# Side-chain replacements in a minibinder against an ankyrin repeat protein

The target is an ankyrin repeat domain-containing protein from Weeksellaceae.

Target sequence: MKKLFSASFILLLLATISAQEITSEIKMMFKNDDITNFKKIISPEMINKCYSIENSSYSLLALSIKMDRPKIFNKLIEEKANLHLICDDKSPLMYAAKYGNADFTQKLLEKGVDKNQKSAKGNTALYYANKYSHSEIIKMLQ

Starting binder: MTEEERELIRAAMAFLERQLAANEKEKKKVKAQVDEVEAKGGEAEEEEDALLRKLGPVWSRIFDLKKRLKLGREALA

Nothing here was measured: all structures and outcomes are computed predictions.

## V34→T and E38→T

In binder helix 1, V34 grazes target Y99, while E38 forms salt bridges with target K66 and K98 and both hydrogen-bonds to and rests against Y99. The candidate scores below the starting design, which remains the incumbent. Neither threonine keeps a steady contact, and binder L55 leaves Y99. Threonine is short and neutral, so the lost salt bridges are a likely cause.

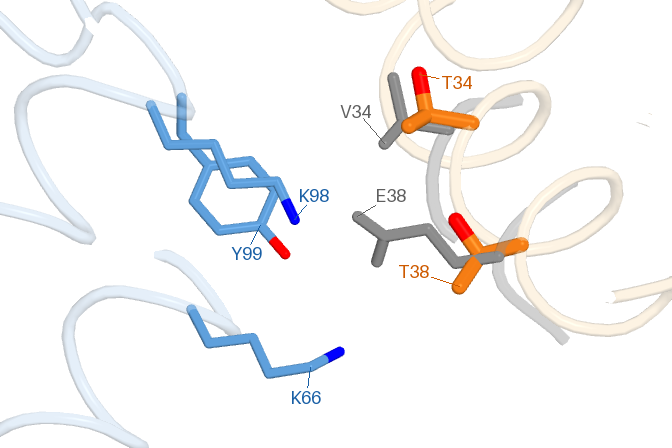
E38→T and V34→T beside target K66, K98 and Y99, with old side chains gray, new ones orange and target residues blue. The close-ups each come from a single predicted structure, whose polar contacts are dashed; the description keeps to bonds found in a majority of the models.

## A14→E, F15→R, W59→Q and S60→A

Binder A14 and F15 make no lasting target contact. In helix 2, W59 lies against target D68, G100 and N101, and S60 brushes target E136. Predicted binding is stronger, and the candidate becomes the incumbent. Only Q59 among the new residues engages the target, staying against G100 and N101 and hydrogen-bonding to the Y99 backbone. An amide may suit this polar loop, though the four replacements share the credit.

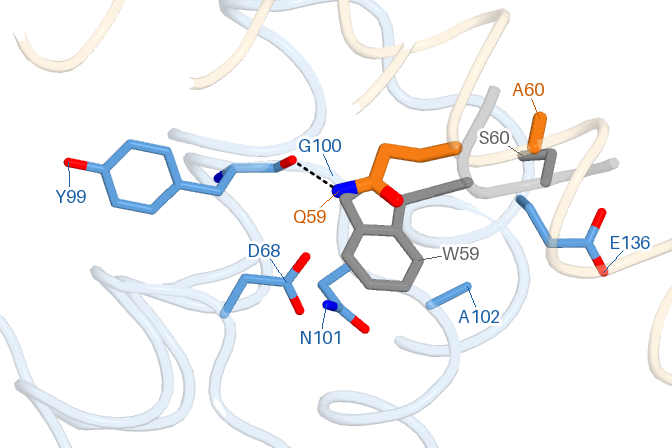
W59→Q and S60→A near target D68, Y99, G100, N101 and E136.

## V37→A, D49→N and L71→A

Binder D49, in helix 2, leans on target Y132; V37 and L71 lie off the interface. This candidate outperforms the incumbent in silico and takes its place. N49 retains the Y132 contact and the alanines add none, so the contacts do not explain the gain.

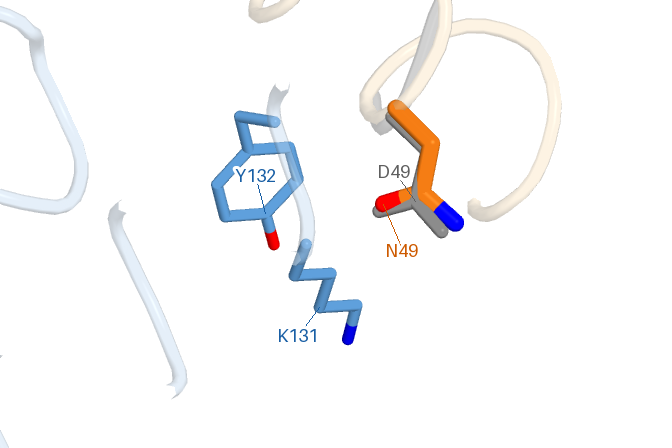
D49→N beside target K131 and Y132.

## E38→R and R53→E

Both replacements reverse a charge: binder E38 pairs with target K66 and K98, and R53, in helix 2, lies along target Y132. The candidate scores far below the incumbent, and the model cannot place it reliably. Arginine facing these lysines probably turns attraction into repulsion, although E53 may contribute.

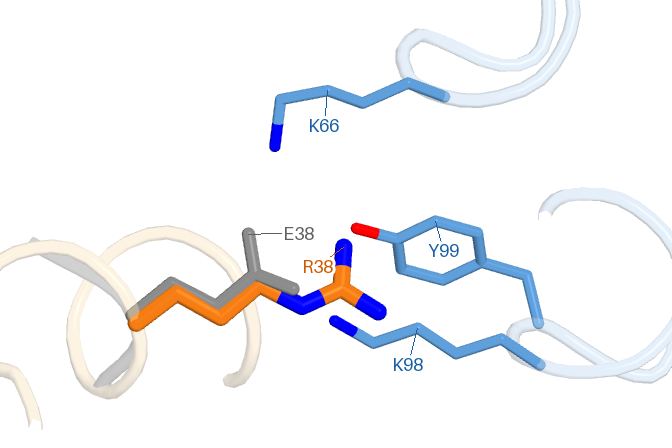
E38→R near target K66, K98 and Y99, with the variant overlaid on the earlier pose.

## Q59→M and F63→I

Binder Q59 hydrogen-bonds to the target Y99 backbone, and F63, a helical turn further on, covers target A102, D103, Q106 and M140. The pair is predicted to destabilize the complex greatly. M59 touches G100 and N101 without the hydrogen bond, I63 reaches only A102 and D103, and binder K31 slips off Y99. Both the missing amide and the reduced coverage plausibly matter.

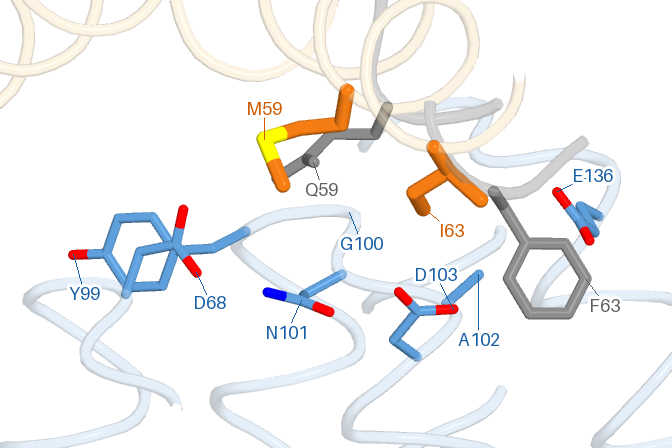
F63→I and Q59→M among target D68, Y99, G100, N101, A102, D103 and E136.

## D35→E, E48→N, R53→Y and F63→I

Binder D35 skims target K66, E48 forms a salt bridge with target K98, R53 meets target Y132, and F63 spans the target patch around A102. Predicted binding is much weaker, and no dependable pose emerges. Neutralizing E48 and shrinking F63 could each be costly, but the effects cannot be separated.

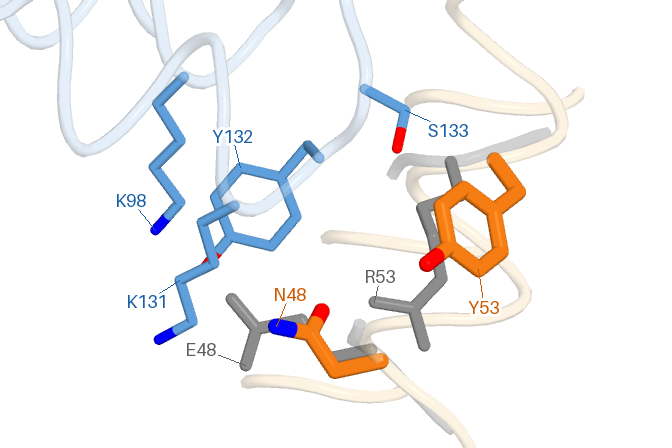
R53→Y and E48→N near target K98, K131 and Y132, with the variant superimposed on the earlier pose.

## M1→L, N49→P, Q59→W and A71→Q

Binder N49 touches target Y132 and Q59 bonds to the target Y99 backbone, while M1 and A71 have no regular partner. The candidate underperforms in silico by a wide margin. P49 still meets Y132, and W59 returns to D68, G100 and N101 without the hydrogen bond. That loss may combine with strain from proline, which lacks the backbone NH that helices use.

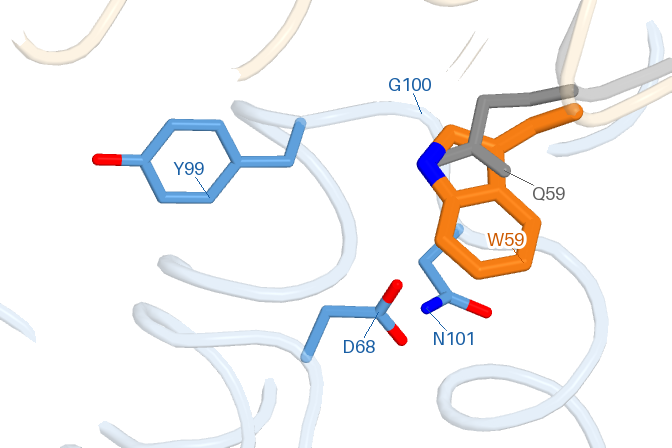
Q59→W beside target D68, Y99, G100 and N101.

## E38→Y, R53→V, L55→V and G56→S

Binder E38 bridges target K66 and K98. In helix 2, R53 rests on target Y132, L55 on target Y99, and G56 just reaches target H134. The candidate falls far below the incumbent, and its placement is uncertain. Tyrosine cannot supply the negative charge, and the valines, being shorter and less suited to helices, may compound the loss.

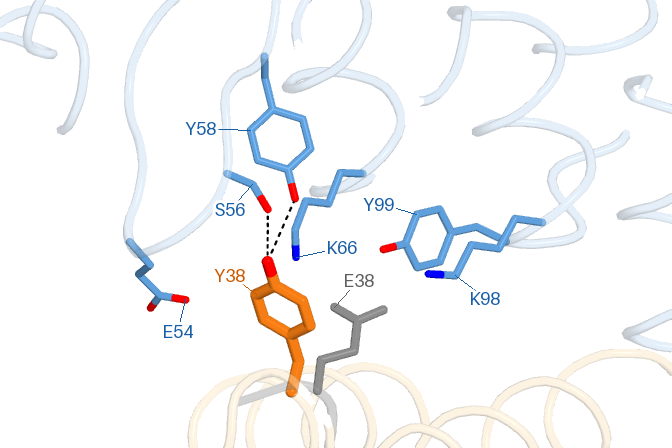
E38→Y with target K66, K98, Y99 and neighboring residues.

## K27→R, N49→F, R53→M and G56→A

Binder K27, in helix 1, forms a salt bridge with target D68; N49 and R53 contact target Y132, and G56 grazes target H134. Predicted binding is weaker. The binder adopts another pose, with R27 unpaired, F49 against target I22, K27, F30, I53, L63 and M67, M53 against target I53, Y58, L63, K66 and M67, and A56 against M67. The added hydrophobic side chains may draw helix 2 toward this largely nonpolar surface.

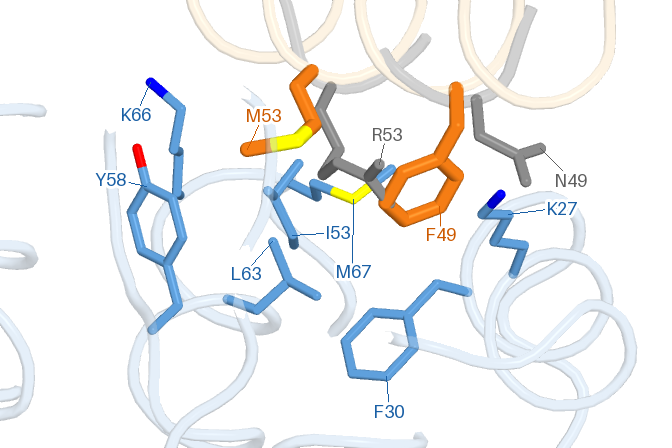
N49→F and R53→M near target F30, I53, Y58, L63 and M67, with the old binder overlaid on the new pose.

## V34→A and R53→L

Binder V34 sits at the edge of target Y99, and R53 lies against target Y132. The candidate scores well below the incumbent. L53 keeps the Y132 contact and binder N49 gains a hydrogen bond there, but A34 is out of contact, binder L55 leaves Y99, and binder E24 approaches the like-charged target D68. L55 also withdrew in the candidate carrying V34→T, so valine may support the packing around Y99.

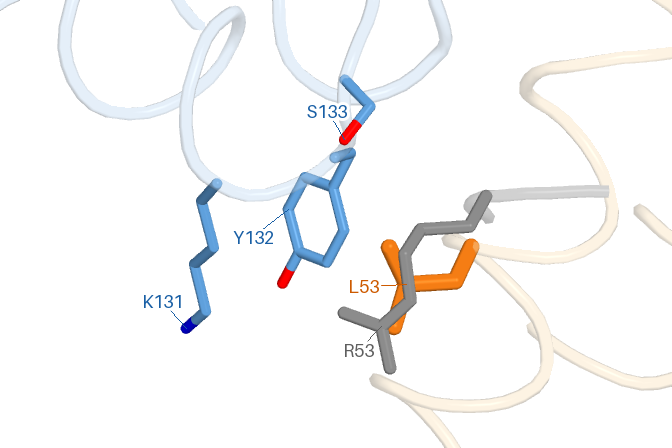
R53→L beside target K131, Y132 and S133.

## E38→F, E48→Y and L55→F

Binder E38 and E48 both pair with target K98, E38 also engages K66 and Y99, and L55 touches Y99. The aromatic replacements are predicted to destabilize the complex severely. F38 meets K66, Y48 lies along K98 and hydrogen-bonds to Y99, and F55 stays on Y99. Binder K31 shifts from Y99 to target M67, while N49 and Q59 gain hydrogen bonds. These additions apparently cannot offset the lost salt bridges.

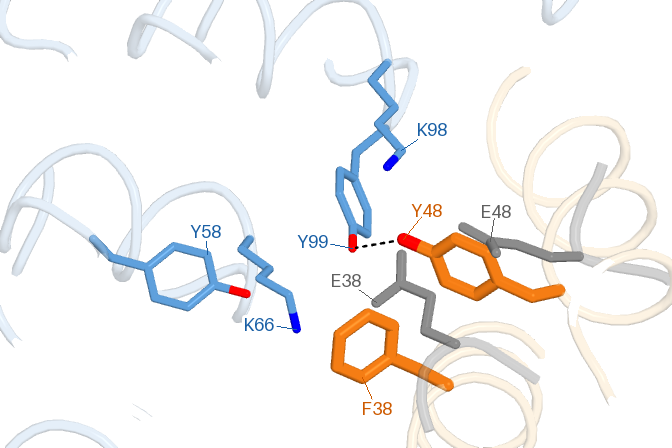
E38→F and E48→Y among target Y58, K66, K98 and Y99.

## K31→Y, E38→W, G56→T and F63→M

Binder K31 hydrogen-bonds to the target K66 backbone and touches Y99, E38 pairs with target K66 and K98, G56 skirts target H134, and F63 covers the target's A102 patch. In silico, the candidate heavily underperforms, with no trustworthy pose. Losing the E38 charge is again a plausible cause, though not an isolated one.

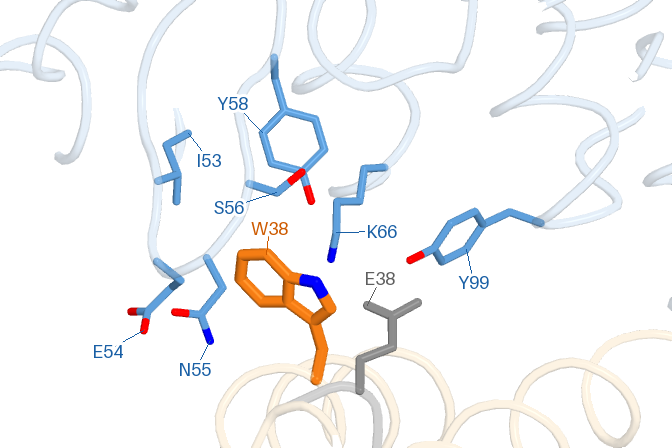
E38→W with target K66, Y99 and neighboring residues.

## A21→K and P57→E

Neither binder A21, in helix 1, nor P57, in helix 2, steadily contacts the target. The candidate scores above the incumbent and succeeds it. Both new residues remain off the interface, yet binder E38 regains its packing against target Y99, and Q59 touches and hydrogen-bonds to target N101. Binder K31 leaves Y99, and E48 loses its salt bridge with target K98. Removing proline may regularize helix 2, although K21 could also contribute.

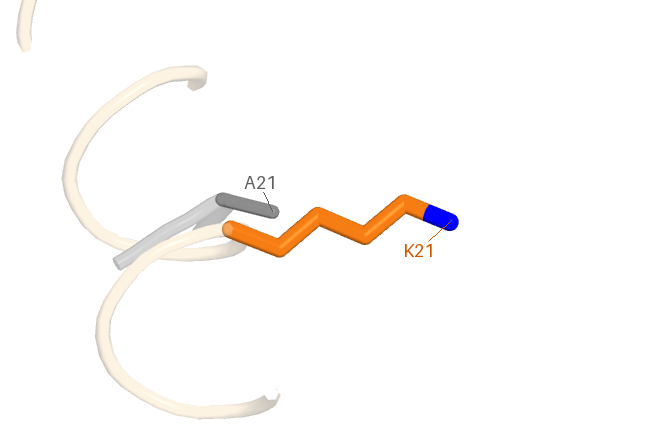
A21→K, with no target residue close enough to be drawn.

## E48→A and Q59→R

Binder E48 now only brushes target K98, while Q59 hydrogen-bonds to target N101 and the Y99 backbone. Predicted binding is far weaker. A48 has no steady partner. R59 keeps the backbone bond and adds a salt bridge with target D68 but loses the N101 bond, and binder K31 returns to Y99. The contacts do not readily explain so large a drop.

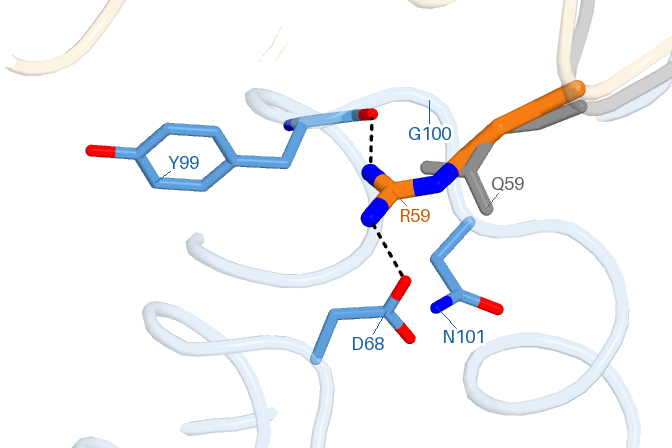
Q59→R beside target D68, Y99, G100 and N101.

## K27→R, L52→M and F63→L

Binder K27 pairs with target D68, L52 sits against target Y99 and Y132, and F63 covers target A102, D103, Q106, E136 and M140. The candidate scores far below the incumbent. R27 keeps the salt bridge and M52 extends to target K98, but L63 only grazes A102. Binder L55 leaves Y99, and Q59 trades its N101 hydrogen bond for one to the G100 backbone. The vacated phenylalanine patch is the likeliest cause.

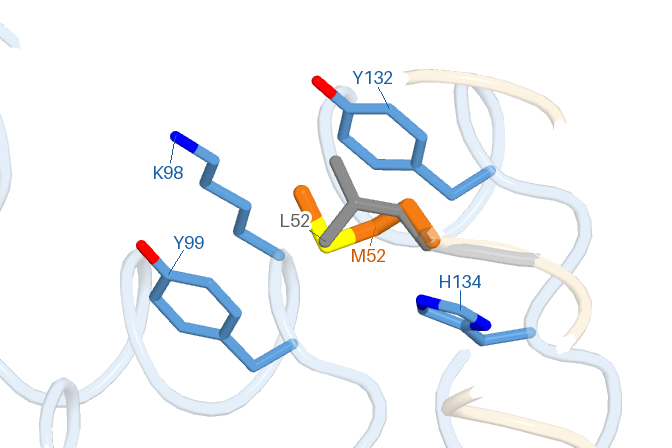
L52→M among target K98, Y99, Y132 and H134.

## K27→Q, E38→K and F63→W

Binder K27 and E38 form salt bridges with target D68 and target K66 and K98, respectively, and F63 occupies the target patch from A102 to M140. The replacements are predicted to destabilize the complex strongly, leaving its geometry unresolved. Q27 removes a charge and K38 reverses one, so the result says little about tryptophan alone.

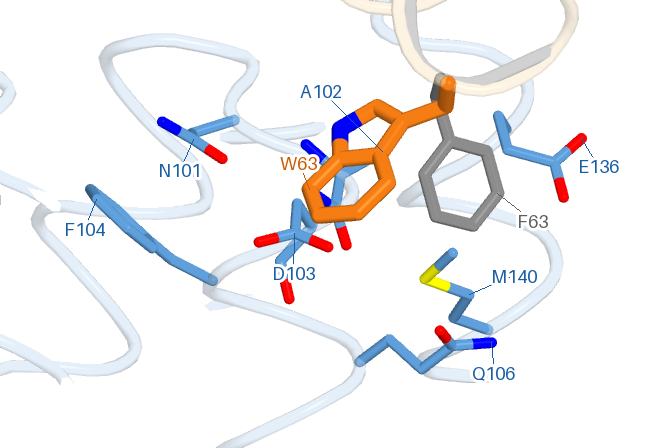
F63→W near target A102, D103, Q106, E136 and M140, with the variant overlaid on the earlier pose.

## The final design and the target's preferences

The best design carries A14→E, F15→R, A21→K, V37→A, D49→N, P57→E, W59→Q, S60→A and L71→A. It scores far above the starting binder, with a confidently predicted interface.

Final binder: MTEEERELIRAAMERLERQLKANEKEKKKVKAQVDEAEAKGGEAEEEENALLRKLGEVQARIFDLKKRLKAGREALA

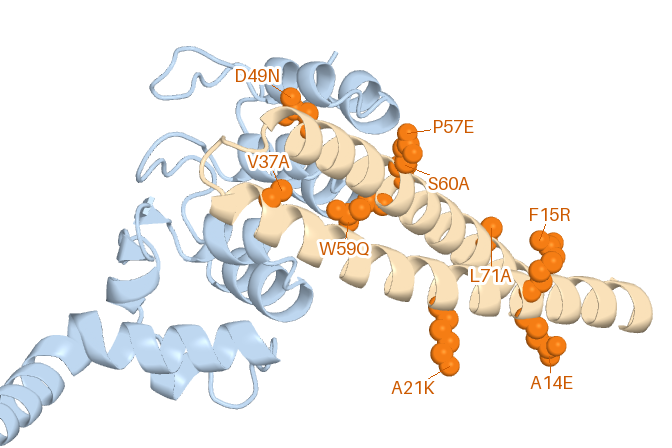
The final complex, with the target pale blue, the binder pale orange and side chains that differ from the start as orange spheres.

Every candidate combines replacements, so preferences at single positions are inferences. In binder helix 1, the predictions favor an acidic residue at 38, facing target K66, K98 and Y99; every candidate without E38 scores lower. They also favor lysines at 27 and 31, for target D68 and the K66 backbone, and keeping V34.

In helix 2, they favor leucines at 52 and 55 against target Y99, with N49, L52 and R53 against target Y132. Position 59 appears to need a neutral amide that can hydrogen-bond to the Y99 backbone and N101, and position 63 a phenylalanine broad enough to cover A102, D103, Q106, E136 and M140.

The predictions disfavor neutral or positive residues at 38, aliphatic substitutes for F63, proline at 49 or 57, and hydrophobic residues at 49 and 53 together, which may redirect the binder. Extra contacts alone do not ensure stronger predicted binding, whereas replacements away from the interface can improve it.